Antibody variants against a DUF3225 domain-containing protein

The starting design is an antibody Fv whose loops lie across a helix and the neighbouring strands and loops of a DUF3225 domain-containing protein from Micromonosporaceae. Every structure and binding outcome here comes from computation, not experiment.

Target sequence: MEIDRADVVAEVTTAFAGYEQALVDGDAERICGYFWDSDRTVRFGLADHQYGLEEQRKWRAAQPPLPPGRRLVDPVITTFGLDLAVVTTRFGYVGTAATGRQTQTWVRLPVGWRIVTAHVSEPLPAAPEV

Starting design: VH: EVQLVESGAEVKKPGSSVKVSCKASGYTFTDHGIHWVRQAPGQGLEWMGGISPHNGLTYYAQKFQGRVTITADESTSTAYMELSSLRSEDTAVYYCARDLGLDGDDEEVWGQGTTVTVSS VL: QSALTQPASVSGSLGQSVTISCTGTSSNLGGKNPASWYQQHPGKAPNLMIYETTRMSGVSNRFSGSKSGNTASLTISGLQAEDEADYYCSSYLVLNRYVFGGGTKLTVL

This is the structural model for those sequences.
């Protein structure tokens, strides 16, 4: 199994860029189009979770737009063979101290690259020193 | 204090390559991306590409795809931009810049620029 | 041609206000892509002034940025002689890619 084969990294990079643009645009239909269309697709958000793409579709239709100024820091794309990738990145919004992390597992399906599992988290606030 | 210091001016012949260095200091090198922007005499800014130093993920403007190679060496906190098959229109000042990052108090920092002259 | 269109020059008198426009497309500016404004004095590296509507540290509140549709705008009020410079807009494309406008020369009369 070849790790980080250049053409596979390039394919996943393109797919991830498309997803991030859809997210920035707030285009719920396009966002969901990057996910595996299955009852087995799982997304854990900051304060929510969806089992199956239909739950995610309903959730995204109800969400307000993201804050402006979204940036990614240190995205990492790791590919395993031709059909599996893990994408991680930190993200935030200019003018705020809030930051988060996201992890996505991507699989090459017959229909193209799709997210099969996603997880978003934030660091907990540091405990005050007493 | 955050600083980016670029290598010295270069004079090159058409068809050759140039490699400009950008040494970073005053921060953790792998925490921010490095971008390369050029400016031909009397012209505007042109983004060429960038790198995430943590794992070497690169991004290139389509105009430069195939001619530019951006690398980073974590051990020396130095990024590099190599442009091959030089032409007279590649005469420009080449800047490196550290991206803004996620913290609201972070700043975007630019190198002083490296003049590359391509002449026959 | 630049991916973002700016006027080649604008001018204003001391103490007046000027606005510099930057026009793109729905895919590179009209979405939620962050727009930025840079100032460049002759012989110097560019300096980031505004990211979206956020002024960078040390930037006077005379500088403000806005965006509507496919157009971003930089407004400089209370023009001073040191504001005479070149101004570039930029858009952050996802995955740490950027595009720049062609630049606008501001002359303070």
């Amino acid at each position: 199994m070849e790790i980080d084969r250049a053409d596979v990294v390039a394919e996943v990079t393109t797919a991830f860029a498309g997803y991030e643009q859809a997210l920035v645009d707030g285009d719920a239909e396009r966002i969901c189009g990057y996910f595996w269309d299955s009852d087995r697709t799982v997304r854990f958000g900051l304060a929510d979770h969806q089992y199956g793409l239909e739950e995610q579709r309903k959730w995204r239709a109800a969400q307000p737009p993201l804050p402006p100024g979204r940036r990614l820091v240190d995205p990492v794309i790791t590919t395993f063979g031709l059909d599996l990738a893990v994408v991680t990145t930190r993200f935030g919004y200019v003018g705020t101290a809030a930051t988060g992390r996201q992890t996505q597992t991507w699989v090459r399906l017959p229909v193209g690259w799709r997210i099969v599992t996603a997880h978003v988290s934030e660091p907990l606030p540091a405990a005050p020193e007493v | 204090e955050v600083q980016l210091v670029e290598s010295g001016a270069e004079v090159k012949k058409p068809g050759s390559s140039v490699k400009v260095s950008c040494k970073a200091s005053g921060y953790t090198f792998t925490d921010h991306g490095i971008h390369w922007v050029r400016q031909a005499p009397g012209q505007g800014l042109e983004w060429m590409g960038g790198i995430s130093p943590h794992n070497g993920l690169t991004y290139y403007a389509q105009k430069f795809q195939g001619r530019v190679t951006i690398t980073a060496d974590e051990s020396t906190s130095t990024a590099y931009m190599e442009l091959s098959s030089l032409r007279s229109e590649d005469t420009a000042v080449y800047y490196c810049a550290r991206d803004l990052g996620l913290d609201g108090d972070d700043e975007e920092v630019w190198g002083q620029g490296t003049t590359v002259t391509v002449s026959s | 041609q630049s991916a973002l269109t700016q006027p080649a020059s604008v001018s204003g008198s001391l103490g007046q206000s000027v606005t510099i426009s930057c026009t793109g497309t729905s895919s590179n500016l009209g979405g939620k892509n962050p727009a930025s404004w840079y100032q460049q004095h002759p012989g110097k590296a560019p300096n980031l002034m505004i990211y979206e509507t956020t002024r960078m540290s040390g930037v006077s509140n005379r500088f403000s940025g806005s965006k509507s549709g496919n157009t971003a705008s930089l407004t400089i009020s209370g023009l001073q002689a040191e504001d005479e410079a070149d101004y570039y807009c930029s858009s952050y494309l996802v995955l740490n890619r950027y595009v720049f406008g062609g630049g606008t020369k501001l002359t303070v009369l």

Numbering is sequential along each chain. Binder residues are marked heavy-chain or light-chain, and all others belong to the target. The light chain covers the helix from Thr13 to Val24, while heavy-chain CDR-H2 meets Asp74 to Val76 and CDR-H3 lies near Arg90 to Val94. Both chains reach Arg71.

Candidate 1 carries light-chain p.Lys32Arg/p.Leu95Phe. The original lysine rests on Val24, and the leucine on Thr13, Phe16 and Ala17. The candidate is a far poorer predicted binder than the start, which remains the reference, the best design so far and the basis for further edits. No reliable pose emerges. The ring may crowd the helix, though either edit could be responsible.

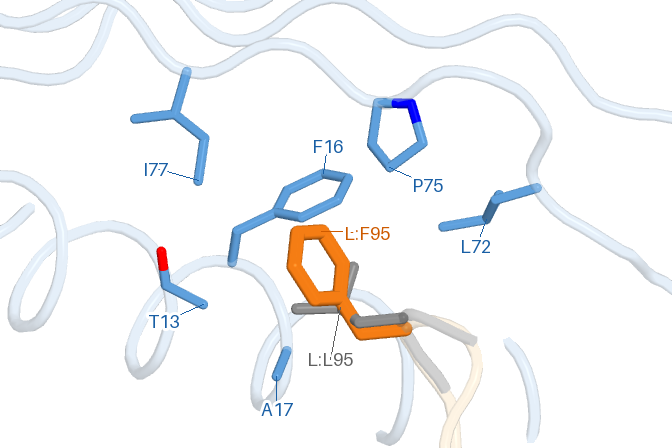
Light-chain p.Leu95Phe near target Thr13, Phe16 and Ala17, with the old side chain gray, the new one orange and target residues blue. In every panel, a dashed line is a polar contact in that particular model; the text goes by what most predictions agree on, which may be fewer bonds.

Candidate 2 changes that same helix-facing leucine alone, through light-chain p.Leu95Tyr. It is far inferior by the score and cannot be placed with confidence. The site probably suits a branched aliphatic side chain better than a bulky ring.

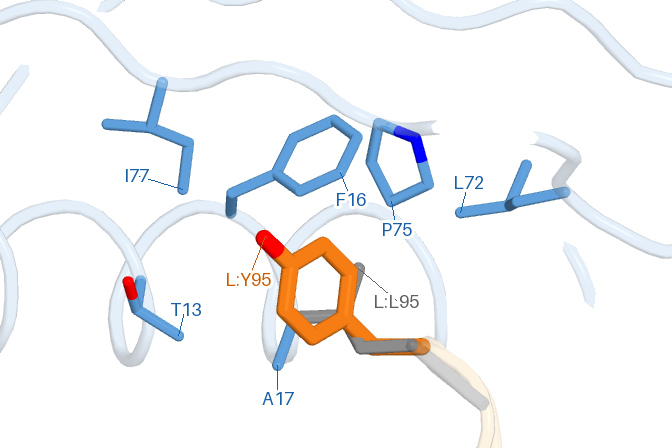
Light-chain p.Leu95Tyr near target Thr13, Phe16 and Ala17.

Candidate 3 makes heavy-chain p.Asn55Thr/p.Leu57Phe, at residues touching Val76 and Pro75, respectively. It is a better predicted binder and becomes the reference. The threonine touches Asp74 as well as Val76, the phenylalanine stays on Pro75, and light-chain Lys32 reaches Asp25. Aromatic rings pack well on proline, which may help, but neither edit is tested alone.

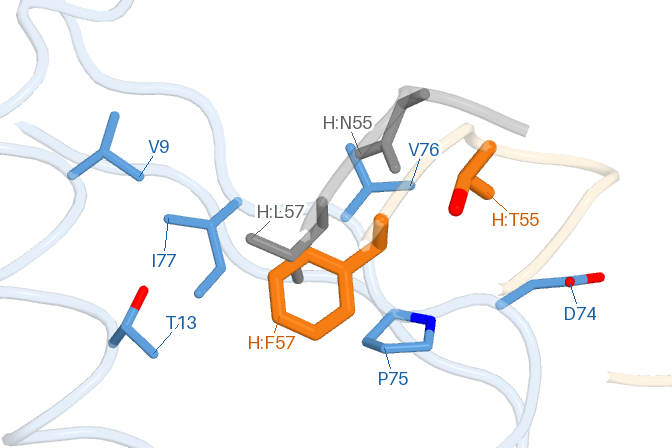
Heavy-chain p.Asn55Thr/p.Leu57Phe beside target Asp74 to Ile77.

Candidate 4 introduces light-chain p.Val94Leu/p.Leu95Asn. The valine lies against Ala17, Glu20 and Gln21, and the leucine against Phe16 and Ala17. By the model, this design is much less likely to bind. Its pose is uncertain, but a polar amide would plausibly fit the nonpolar patch badly, and the larger neighbour may add strain.

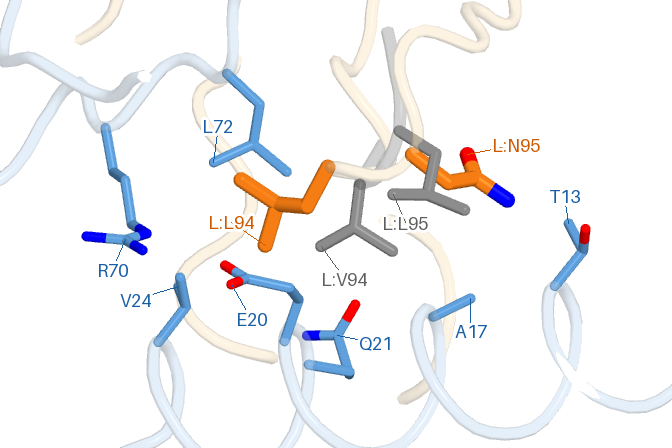
Light-chain p.Val94Leu/p.Leu95Asn near target Ala17, Glu20 and Gln21.

In candidate 5, light-chain p.Val94Lys/p.Tyr98Gln replaces that helix-contacting valine and a tyrosine hydrogen-bonded to Arg71. The result is a much poorer predicted binder, with no dependable arrangement on the target. Disturbed helix packing, loss of the hydrogen bond or both could account for it.

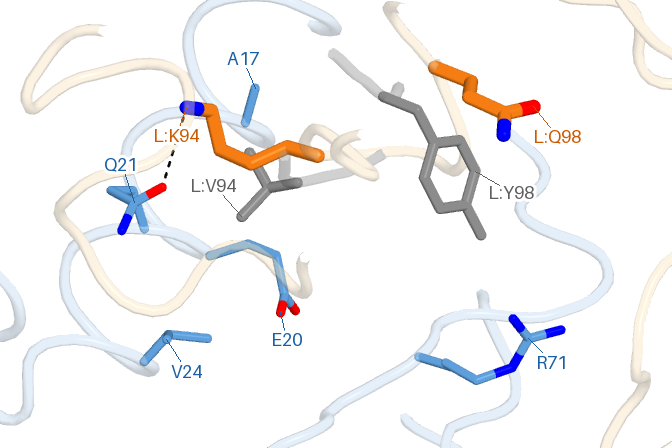
Light-chain p.Val94Lys/p.Tyr98Gln with target Glu20, Gln21 and Arg71.

Candidate 6, heavy-chain p.Ser52Gly, alters a serine that hydrogen-bonds to Asp74. It is about level by the score and is not kept. The glycine only grazes Asp74, and heavy-chain His54 loses its hold there. Heavy-chain Thr55 gains a hydrogen bond to that aspartate, which may compensate.

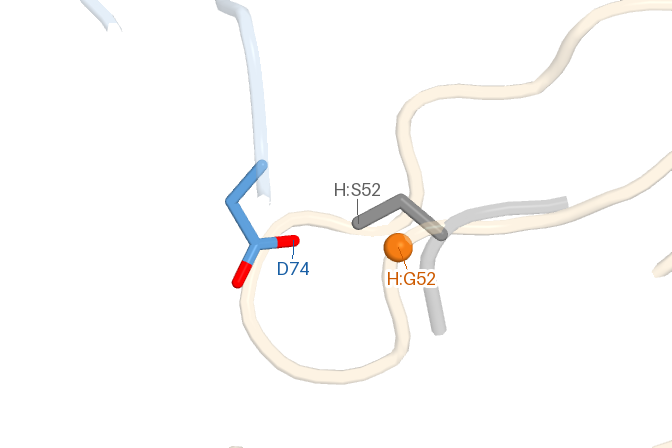
Heavy-chain p.Ser52Gly beside target Asp74.

Candidate 7 pairs heavy-chain p.Phe57Pro with light-chain p.Asn33Ser. The phenylalanine sits on Pro75, and the asparagine hydrogen-bonds to Gln21. This design is inferior by the score. The new proline still meets Pro75, but the serine makes no lasting contact and heavy-chain His54 loses its hydrogen bond to Asp74. Serine may be too short, or proline may distort CDR-H2.

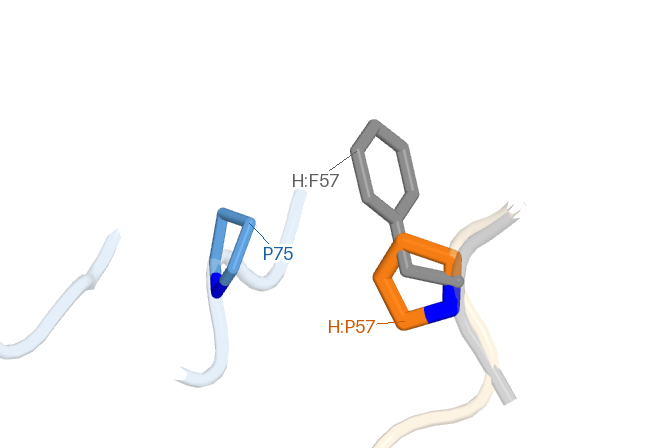
Heavy-chain p.Phe57Pro beside target Pro75.

Candidate 8 combines heavy-chain p.Leu100Glu/p.Leu102Asp with light-chain p.Val94Tyr at the helix. Heavy-chain Leu100 touches target Val94 and bonds to Arg71 through its backbone, while heavy-chain Leu102 lies on Val73, Arg90 to Gly92 and Thr99. The candidate is far less likely to bind, by the model, and finds no convincing pose. Burying carboxylates may be costly despite the nearby arginines, and the tyrosine may crowd the helix.

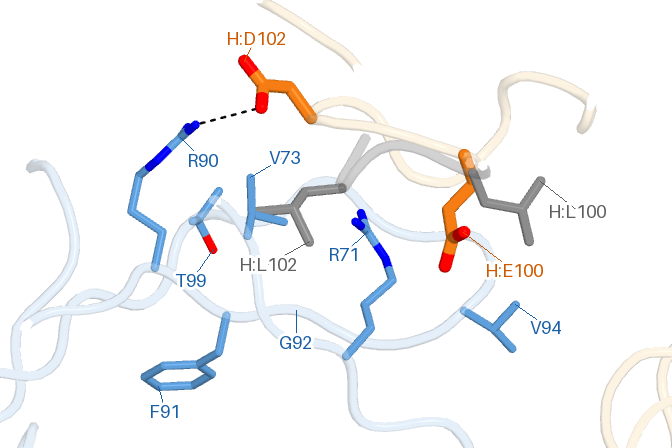
Heavy-chain p.Leu100Glu/p.Leu102Asp near target Arg71, Val73, Arg90 and Val94.

Candidate 9 applies heavy-chain p.Gly104Leu to a glycine in faint contact with Gly95 and Thr96. Superior by the score, it becomes the reference. The leucine packs against target Val94 and Gly95, and the pose shifts. Heavy-chain Leu102 trades Arg90 and Phe91 for Arg71 and Tyr93, and heavy-chain Thr55 bonds to the Pro75 backbone. These gains apparently outweigh the lost salt bridge between heavy-chain Asp99 and Arg71.

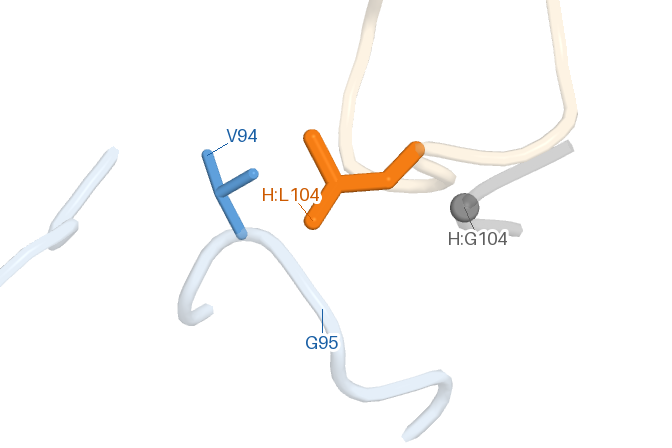
Heavy-chain p.Gly104Leu near target Val94 and Gly95, with the old binder laid onto the new pose.

Candidate 10 has heavy-chain p.Leu100Gln and light-chain p.Arg97Met, at residues that merely brush Arg71 and Ala17, respectively. Predicted binding is essentially unchanged, and the reference stands. Neither new side chain holds a contact, suggesting that both positions are peripheral in this pose.

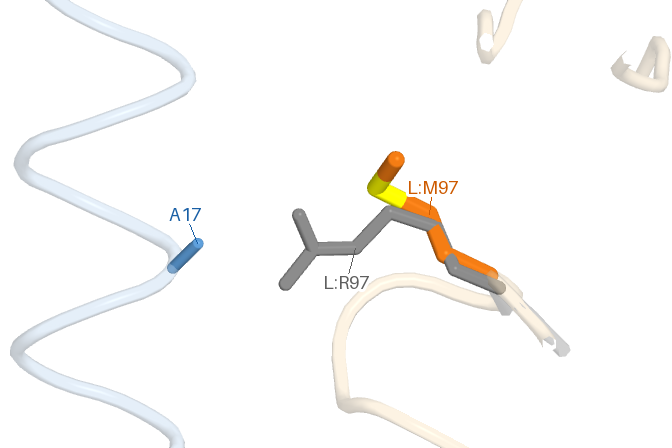
Light-chain p.Arg97Met near target Ala17.

Candidate 11 joins heavy-chain p.His54Arg to light-chain p.Gly31Lys/p.Arg97Lys. The histidine touches and hydrogen-bonds to Asp74, the glycine has no stable contact, and the old arginine skims Ala17. The design is more likely to bind, by the model, and all three edits enter the reference. Heavy-chain Arg54 forms a salt bridge with Asp74, although near the like charge of Arg90. Light-chain Lys31 grazes Pro68, light-chain Lys97 has no steady partner, and light-chain Lys32 gains a salt bridge to Asp25. The new charge pairs are a plausible cause.

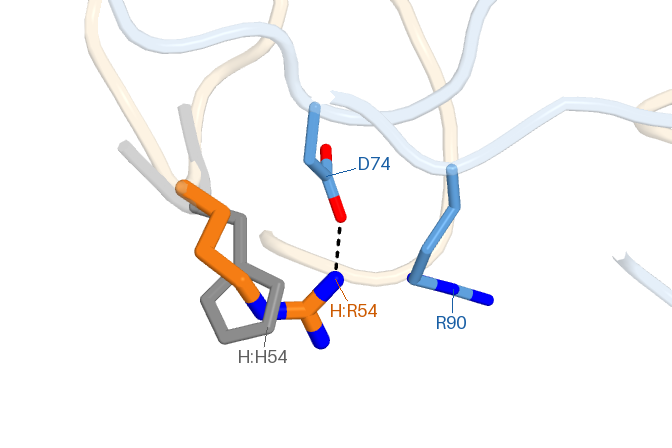
Heavy-chain p.His54Arg with target Asp74 and Arg90.

Candidate 12 contains heavy-chain p.Tyr59Asp and light-chain p.Tyr92His. The first tyrosine rests on Pro75, while the second spans Gly69 to Arg71 and hydrogen-bonds to the Arg70 backbone. It is a poorer predicted binder. The aspartate leaves Pro75, and the histidine touches and bonds to Arg71 only. Reduced aromatic coverage at either site could explain the decline.

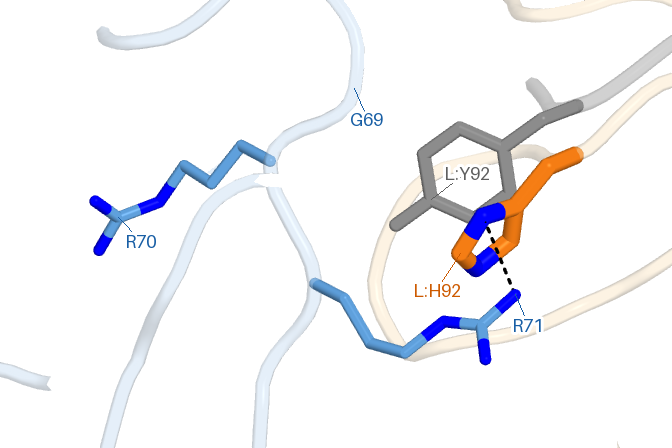
Light-chain p.Tyr92His beside target Gly69, Arg70 and Arg71.

Candidate 13, light-chain p.Tyr51Phe/p.Tyr92Asp, edits the tyrosines lying on target Val94 and on Gly69 to Arg71. By the score it is inferior. The phenylalanine preserves its contact, whereas the aspartate exchanges the packing and backbone bond for a salt bridge with Arg71. That exchange seems the likelier cause.

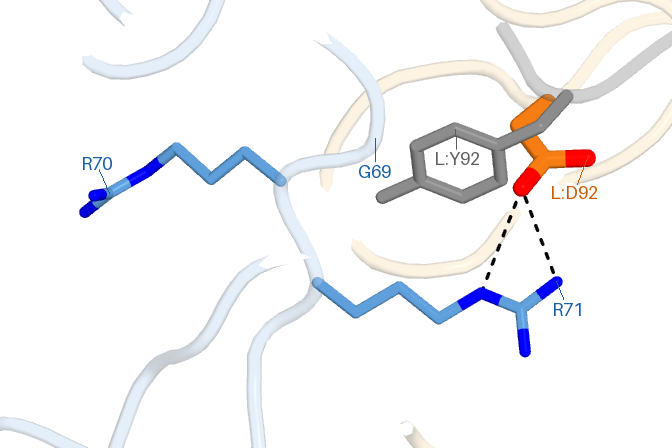
Light-chain p.Tyr92Asp beside target Gly69, Arg70 and Arg71.

Candidate 14 uses heavy-chain p.Arg54Val to replace the arginine paired with Asp74. It is less likely to bind, by the model. Valine still touches Asp74 but cannot pair with its charge, and heavy-chain Thr55 loses its packing on Pro75. The salt bridge therefore appears useful even with Arg90 close by.

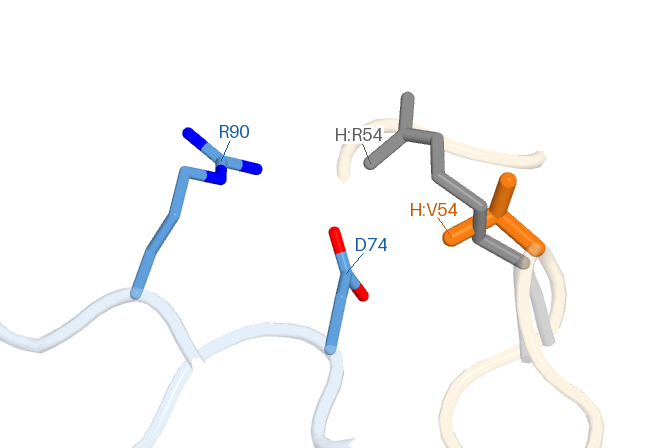
Heavy-chain p.Arg54Val with target Asp74 and Arg90.

Candidate 15 brings together heavy-chain p.Asp99Phe and light-chain p.Lys31Gly/p.Asn96Gly. The aspartate now has no stable contact, the lysine grazes Pro68, and the asparagine touches Leu72 and bonds to its backbone. The combination is a poorer predicted binder. None of the replacements engages the target steadily, and light-chain Lys32 loses its salt bridge. The missing Leu72 bond and more flexible loops may both contribute.

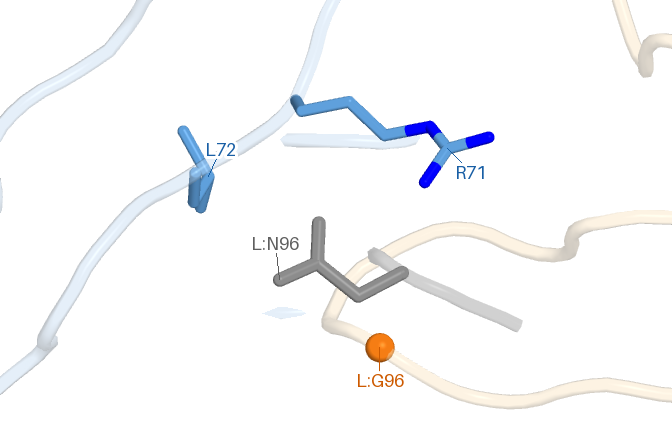
Light-chain p.Asn96Gly near target Arg71 and Leu72.

Candidate 16 carries heavy-chain p.Leu100Phe/p.Leu102Asn. The first leucine just reaches target Val94, and the second lies on Arg71 and Gly92 to Val94, with a backbone hydrogen bond to Gly95. This candidate is inferior by the score. The phenylalanine settles on target Val94, while the asparagine retains all but the Arg71 contact. As with the earlier aspartate, polarity at heavy-chain position 102 may be the problem, although neither edit there is isolated.

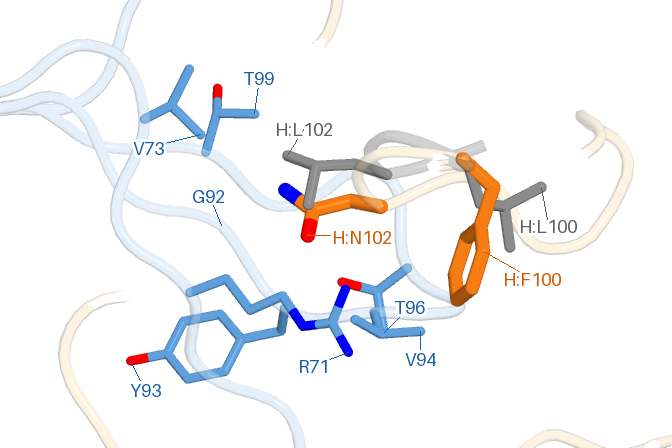
Heavy-chain p.Leu100Phe/p.Leu102Asn near target Arg71 and Gly92 to Val94.

Candidate 17 makes light-chain p.Tyr92Glu alone, at the tyrosine covering Gly69 to Arg71. By the model, it is less likely to bind. Glutamate forms a salt bridge with Arg71 but gives up the packing and the Arg70 backbone bond. Together with the histidine and aspartate variants, this suggests that the tyrosine's broad fit is worth more than a polar link to Arg71.

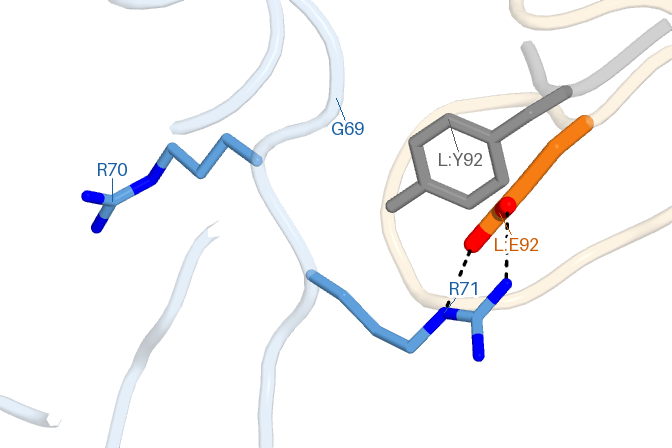
Light-chain p.Tyr92Glu beside target Gly69, Arg70 and Arg71.

The best design overall is candidate 11, a far better predicted binder than the start, with a confidently modelled interface. It carries heavy-chain p.His54Arg/p.Asn55Thr/p.Leu57Phe/p.Gly104Leu and light-chain p.Gly31Lys/p.Arg97Lys.

Final design: VH: EVQLVESGAEVKKPGSSVKVSCKASGYTFTDHGIHWVRQAPGQGLEWMGGISPRTGFTYYAQKFQGRVTITADESTSTAYMELSSLRSEDTAVYYCARDLGLDLDDEEVWGQGTTVTVSS VL: QSALTQPASVSGSLGQSVTISCTGTSSNLGKKNPASWYQQHPGKAPNLMIYETTRMSGVSNRFSGSKSGNTASLTISGLQAEDEADYYCSSYLVLNKYVFGGGTKLTVL

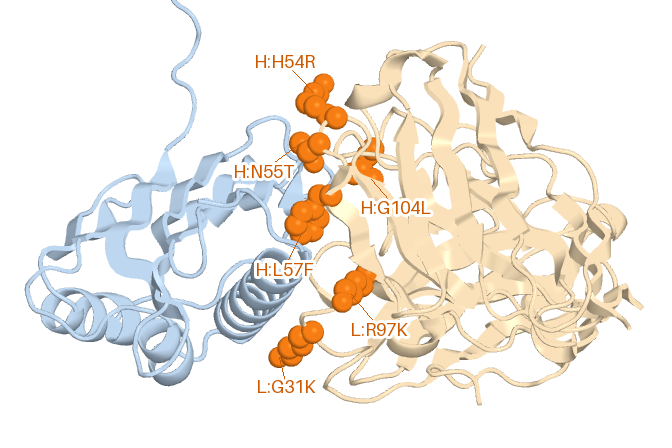
The final complex, with the target pale blue, the binder pale orange and side chains that differ from the start as orange spheres.

Against this target, the predictions favor nonpolar packing flanked by salt bridges. Single edits support light-chain Leu95 on the helix, light-chain Tyr92 across Gly69 to Arg71, heavy-chain Leu104 on target Val94 and Gly95, and a positive heavy-chain Arg54 at Asp74. Grouped edits give weaker support to heavy-chain Thr55 and aromatic heavy-chain positions 57 and 59 around Pro75, a hydrophobic heavy-chain Leu102, a compact light-chain Val94, and hydrogen bonds from light-chain Asn96 and light-chain Tyr98. The predictions disfavor aromatic rings at light-chain position 95, acids at light-chain position 92 and, less certainly, polar replacements for light-chain Leu95 or heavy-chain Leu102. In these models, a salt bridge to Arg71 does not make up for lost packing.